# Shaping a nanobody against an HK97 gp10 family protein

The target is a phage protein of the HK97 gp10 family, from Comamonadaceae, and the sequence here may be just one domain of it. The nanobody's site is a mostly helical surface where a phenylalanine sits among polar and charged residues.

Target sequence: MARKLGAEAAQRAEDKANSDMPGFSERALEHIQKEMLAAGRDARVRGEDLVNSAKFAGIRPAEDRAFGPVFQKAIREGLIEPVGFAPRTKGHGTSGGRVYGWGRALA

Starting nanobody: EVQLVESGGGLVQPGRSLTLSCAASGSDIRFKPMGWYRQAPGKQRELVAAILMAHKAYADSVKGRFTISRDNAKNSIYLQMNSLRPEDTALYYCARSTDVPRTRNYWGQGTQVTVSS

Computed backbone of the complex, before any changes:
Amino acid sequence: MARKLGAEAAQRAEDKANSDMPGFSERALEHIQKEMLAAGRDARVRGEDLVNSAKFAGIRPAEDRAFGPVFQKAIREGLIEPVGFAPRTKGHGTSGGRVYGWGRALA
Amino acid sequence: EVQLVESGGGLVQPGRSLTLSCAASGSDIRFKPMGWYRQAPGKQRELVAAILMAHKAYADSVKGRFTISRDNAKNSIYLQMNSLRPEDTALYYCARSTDVPRTRNYWGQGTQVTVSS
Repeated sequence: MARKLGAEAAQRAEDKANSDMPGFSERALEHIQKEMLAAGRDARVRGEDLVNSAKFAGIRPAEDRAFGPVFQKAIREGLIEPVGFAPRTKGHGTSGGRVYGWGRALA
Repeated sequence: EVQLVESGGGLVQPGRSLTLSCAASGSDIRFKPMGWYRQAPGKQRELVAAILMAHKAYADSVKGRFTISRDNAKNSIYLQMNSLRPEDTALYYCARSTDVPRTRNYWGQGTQVTVSS
């Protein structure tokens, strides 16, 4: 129940983000791809850094959890690969900073 | 403590180039919003260029003429200013933002750029 409610909340946040900013999910996904390509195949990048970079580029949903479904899609499409965790440098979230590497589709 | 030290300003003729440098200490700048601002006499400070990770943004008045860059090994950012105009005359400041979106900055002392015949 709690896990299902959390996933539904993230989906509602993404839906709202797309309503407020048409194309939010597509823009966010494209941003992740561009950042990974620029960082190079050996790069390791924290999810919080990718979110902050997207927000810096103007991709600013009402709630940061709107990025959750975008990250899941990026993984499914092979744009990023989960490779571990690092301590968060800015306090959010419950599980430390997920770290991503070069996805198989970028090769 | 974060310290930002600008350098590279000077007096140049219109059409010439300058490169400004900003060395940061006390904090790794790789994943922090960094930028160049300028303030001309009698005007408010304005954003010139900003960088975070691979993303760069520019004021319309400098697009195509100025380029921001970062050297992670030197913990420094740069502003390459080409085709300088008298209107570019200002005190140029390096800044590091604390948050995204930003409402507070750490500032350098500024470096003067004067474009005059």

Every structure and binding outcome here comes from prediction, with nothing measured. Residues are numbered sequentially along each chain, without an antibody numbering scheme.

At the start, binder residues P33, A50, L52, H55 and V100 gather around the target's F56, while the binder's F31 and M53 meet target D49. Each design makes a swap or two in the incumbent, the best variant so far, and is compared with it.

## CDR1 and the contacts along the helix

What does F31→R do in CDR1, where the binder's phenylalanine rests against target D49? The modelled interaction gets stronger, and this design becomes the incumbent. R31 forms salt bridges with target E48 and D49 and a hydrogen bond to T89, while binder H55 picks up contact with target H31. Pairing with the acidic residues seems to outweigh the cost of lying against the target's positively charged R46.

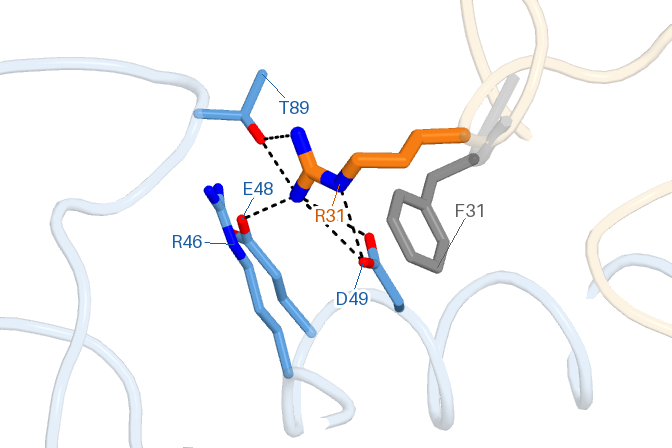
F31→R beside target R46, E48, D49 and T89, with the old side chain gray, the new one orange and target residues blue. Here and below, any dashes link polar atoms that lie close in one sampled model; the text counts only contacts that most of the models share.

How do M53→R and H55→N fare together in CDR2? The methionine touches target D49 and S53, and the histidine touches target H31, F56 and A57. Predicted affinity is far lower, and no reliable binding pose emerges. Both swaps put more polar groups at packing positions, so either could be responsible.

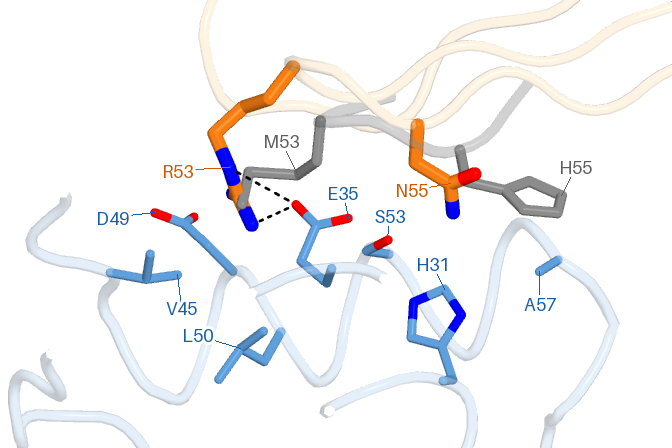
M53→R and H55→N, with target residues including H31, E35, D49, S53 and A57.

What about M53→H, at that same spot beside target D49 and S53, together with V100→E in CDR3, where valine meets target N52, K55 and F56? This is expected to be a much weaker binder, and its position on the target is uncertain. Histidine may fit less well than flexible methionine, or glutamate may be unwelcome beside the F56 ring despite the nearby lysine.

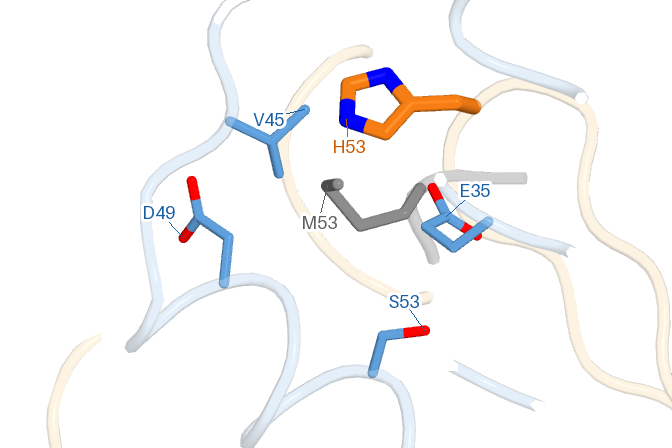
M53→H near target E35, V45, D49 and S53.

## Around F56 and the acidic patch

Does L52→M matter, given that this CDR2 leucine lies against target N52, S53 and F56? The swap is predicted to diminish binding. Methionine reaches the same residues, but binder R31 loses its hydrogen bond to target T89. Leucine's branched shape may seat the loop more precisely than a flexible chain can.

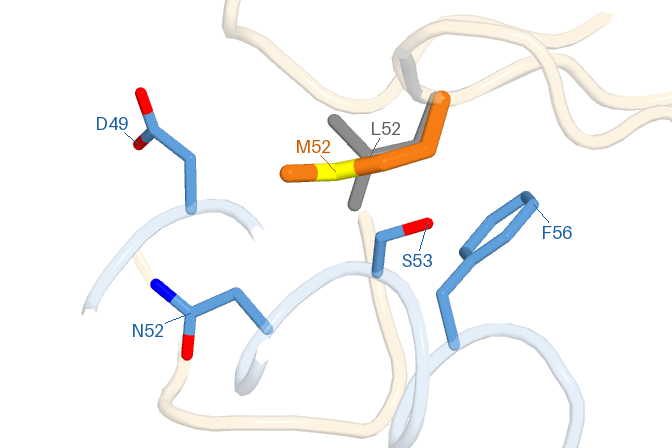
L52→M beside target D49, N52, S53 and F56.

What happens with R31→Y and V100→H? The arginine pairs with target E48 and D49, and the valine sits against target N52, K55 and F56. The modelled interaction gets far weaker, leaving no trustworthy pose to inspect. Losing the positive charge is a plausible cause, although the larger, more polar histidine could also contribute.

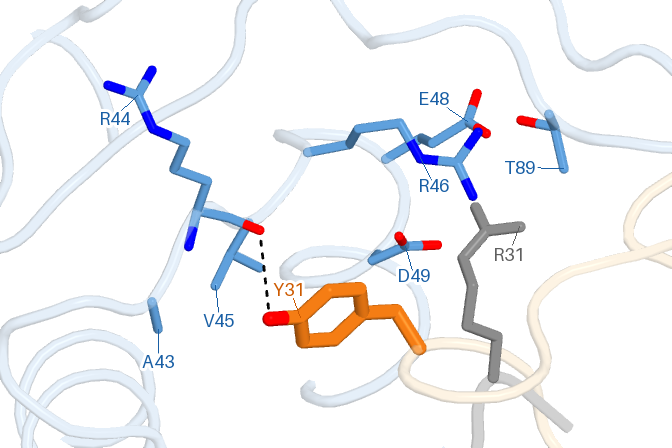
R31→Y, with target residues including R46, E48, D49 and T89.

How does L52→W play out in the space leucine fills between target N52, S53 and F56? It is expected to reduce affinity sharply. The nanobody cannot be placed with confidence, perhaps because tryptophan's double ring is too bulky to fit against the helix.

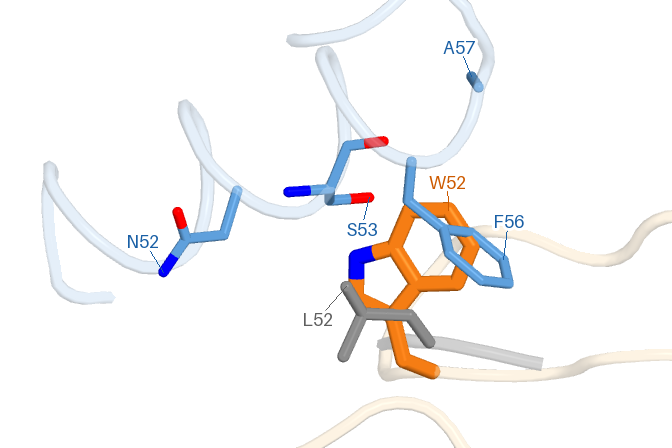
L52→W laid onto the incumbent's pose, with target N52, S53, F56 and A57.

And L52→Y, which puts a single ring in place of the leucine touching target N52, S53 and F56? Predicted affinity is again much lower. Tyrosine keeps those neighbors and adds a hydrogen bond to target D49. However, binder R31 loses its packing against D49 and its hydrogen bond to target T89, and binder H55 parts from target H31. The larger side chain appears to gain a local bond at the expense of the wider fit.

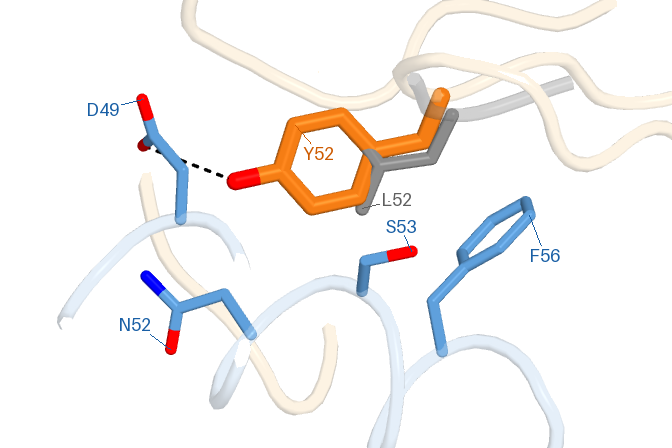
L52→Y next to target D49, N52, S53 and F56.

What does R31→W do where arginine reaches target R46, E48, D49 and T89? The design is expected to be a far weaker binder, with no dependable pose. Tryptophan offers plenty of surface but cannot form salt bridges, which probably matter more on this acidic patch.

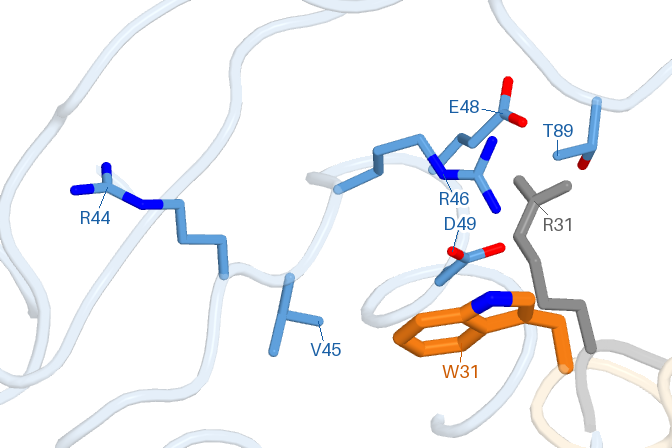
R31→W among target R44, V45, R46, E48, D49 and T89.

How does the interface respond to A50→W, at a CDR2 alanine whose methyl group touches target F56? The modelled interaction becomes much weaker, and the arrangement of the complex is unclear. If a side chain as short as alanine already reaches the ring, there is probably little room for tryptophan.

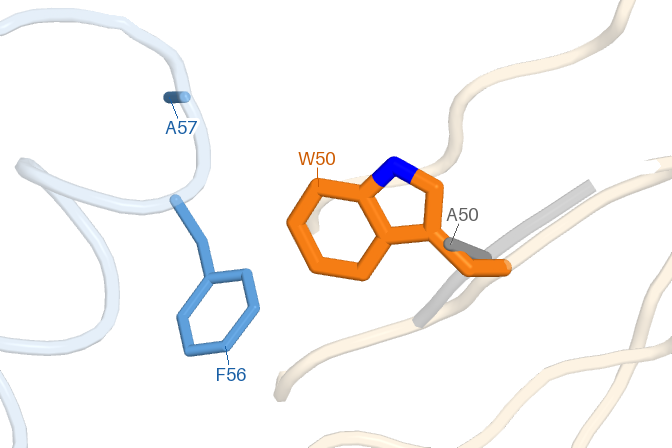
A50→W beside target F56 and A57.

What does R31→Y do alone, replacing the partner of target E48 and D49 while binder V100 stays in place? It is predicted to diminish binding greatly, again without a convincing pose. The swap is therefore damaging even without V100→H. Phenylalanine, tryptophan and tyrosine all trail arginine here, which suggests that the patch prefers a positive charge to an aromatic ring.

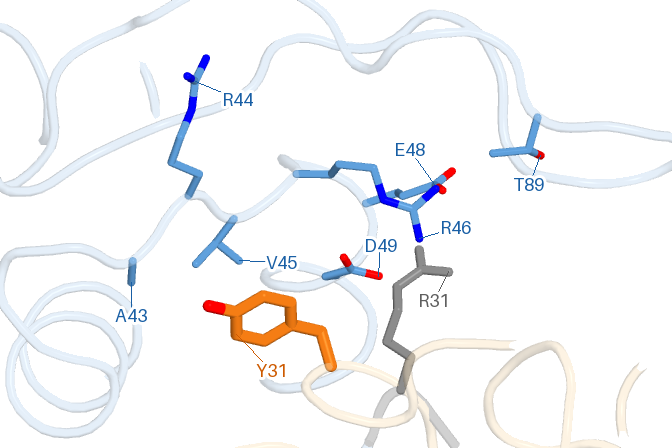
R31→Y on its own, near target residues including V45, R46, E48, D49 and T89.

What comes of I51→D and L52→E, adjacent acidic swaps in CDR2? The isoleucine only grazes target F56, whereas the leucine presses against N52, S53 and F56. Predicted affinity is far lower, and no pose is well supported. Burying charge beside F56, repelling target D49 or disturbing the nanobody's own fold could each explain it.

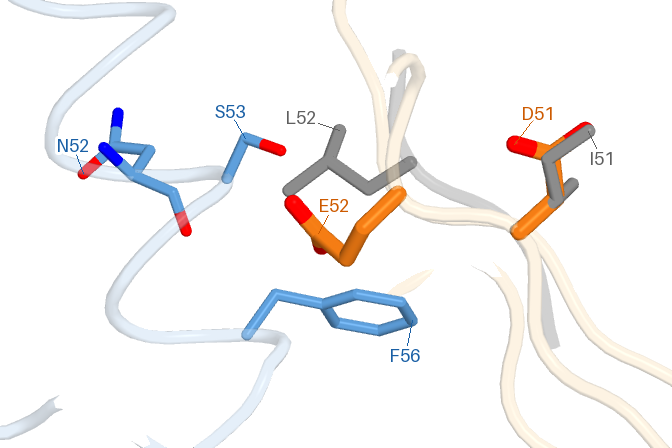
I51→D and L52→E laid onto the incumbent's pose, with target N52, S53 and F56.

How does M53→R fare by itself, where methionine lies on target D49 and S53? It is expected to reduce affinity severely, even with binder H55 intact. The complex is too uncertain to read contacts from, but arginine may not fit the space that methionine occupies. A nearby acid is apparently not reason enough to add a positive charge.

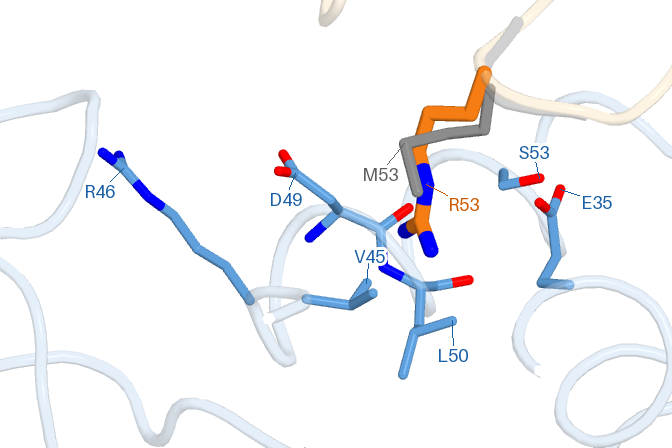
M53→R laid onto the incumbent's pose, with target residues including E35, R46, D49 and S53.

## CDR3 and the rim of the site

What does P101→D bring to CDR3, where proline only brushes target R60? Predicted affinity is higher, and the swap joins R31 in a new incumbent. The aspartate forms a salt bridge with R60. The gain may come from giving that arginine a polar partner, from freeing the backbone of proline's constraint, or from both.

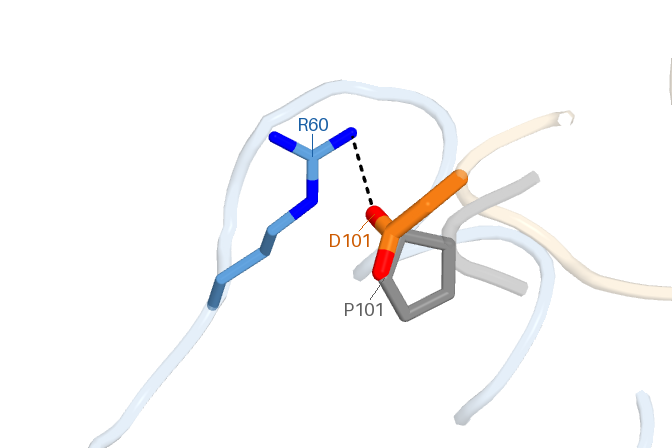
P101→D beside target R60.

How do H55→Y and A57→K work out in CDR2? The histidine touches target H31, F56 and A57, while the binder's own A57 has no consistent contact. The pair is expected to enhance affinity, and both swaps are carried forward. Y55 keeps the histidine's neighbors, and K57 lies against target F56 and hydrogen bonds to its backbone. Lysine's reach and tyrosine's broader ring could both help, but their effects cannot be separated.

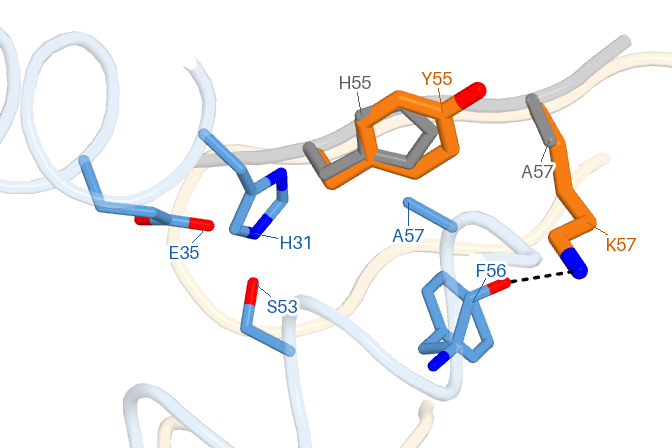
Binder swaps H55→Y and A57→K, with target H31, E35, S53, F56 and A57.

What about P33→L, at the CDR1 proline resting on target F56? The modelled interaction gets weaker. Leucine still touches F56 and binder M53 gains contact with target E35, but binder R31 loses its salt bridge to target E48 and its packing against R46. Proline may hold CDR1 in a shape that aims R31 at the acidic patch.

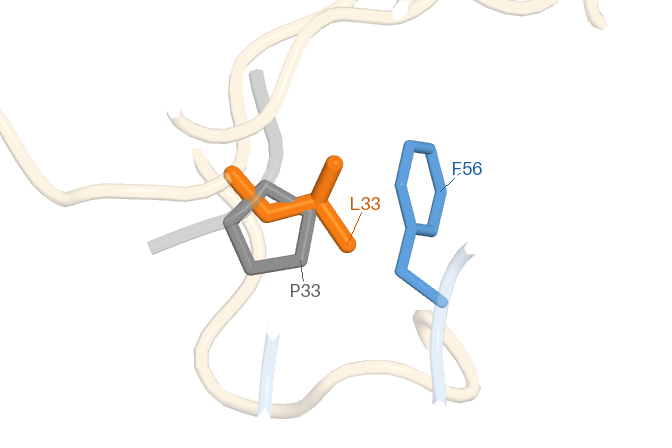
P33→L next to target F56.

What follows from D101→Q, which replaces the aspartate paired with target R60? Predicted affinity is about the same, so the incumbent keeps D101. Glutamine lies against R60 without a salt bridge, and binder M53 gains contact with target E35. The charge thus looks dispensable, and the earlier gain may owe more to polar contact or to removing proline.

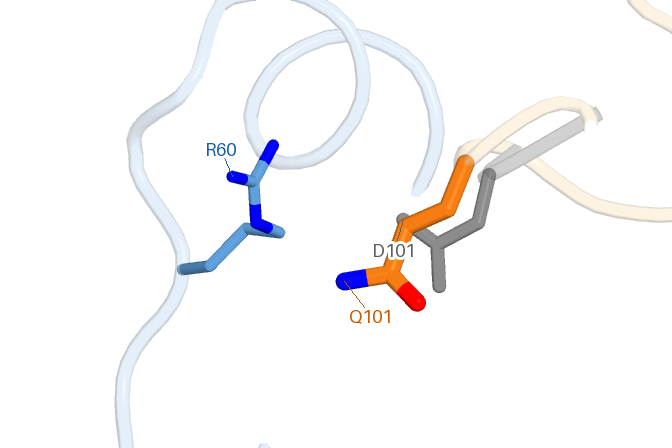
D101→Q beside target R60.

What do R30→L and Y55→L do together? R30 in CDR1 makes no lasting contact, while Y55 covers target H31, F56 and A57. The result is expected to be a much weaker binder. L30 likewise has no regular partner, L55 keeps the tyrosine's neighbors and adds target S53, and binder M53 reaches target E35. These contacts do not explain the drop, and neither swap can be singled out.

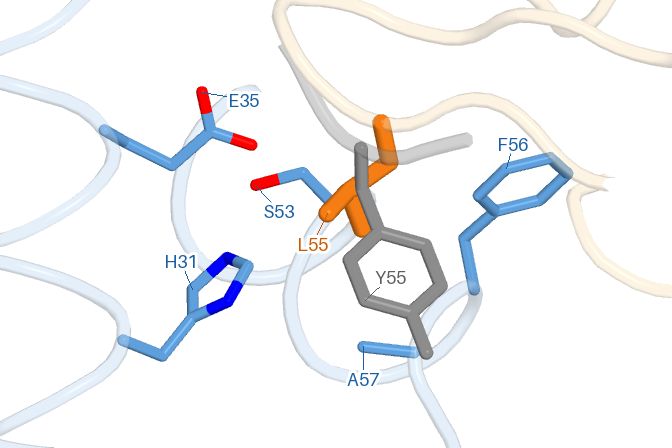
Y55→L among target H31, E35, S53, F56 and A57.

## The interface as a whole

The best design overall carries F31→R, H55→Y, A57→K and P101→D. Its predicted affinity is far higher than that of the start, and its interface is modelled with confidence.

Final nanobody: EVQLVESGGGLVQPGRSLTLSCAASGSDIRRKPMGWYRQAPGKQRELVAAILMAYKKYADSVKGRFTISRDNAKNSIYLQMNSLRPEDTALYYCARSTDVDRTRNYWGQGTQVTVSS

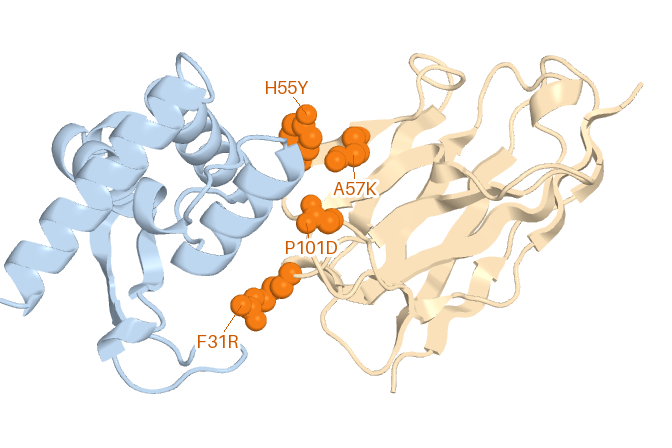
The whole final complex, with the target pale blue, the binder pale orange and side chains that differ from the start as orange spheres.

The predictions favor a snug, mostly nonpolar collar around target F56, made of binder P33, A50, L52 and V100, although the valine is never varied alone. Beside it, they favor a flexible methionine at binder position 53, lying on target D49 and S53, while the backbone of binder A54 hydrogen bonds to target E35.

Around that core, the preferred binder has arginine at 31 to pair with target E48 and D49. It has tyrosine at 55 and lysine at 57, supported only as a pair, to extend the cover over F56. At 101, either aspartate or glutamate suits target R60.

The changes to avoid in the binder are aromatic rings at 31 or 52, tryptophan at 50, arginine at 53 and an acidic pair at 51 and 52. Even methionine at 52 or leucine at 33 lowers predicted affinity while keeping the local contacts, so a swap is best judged by its effect on the whole interface.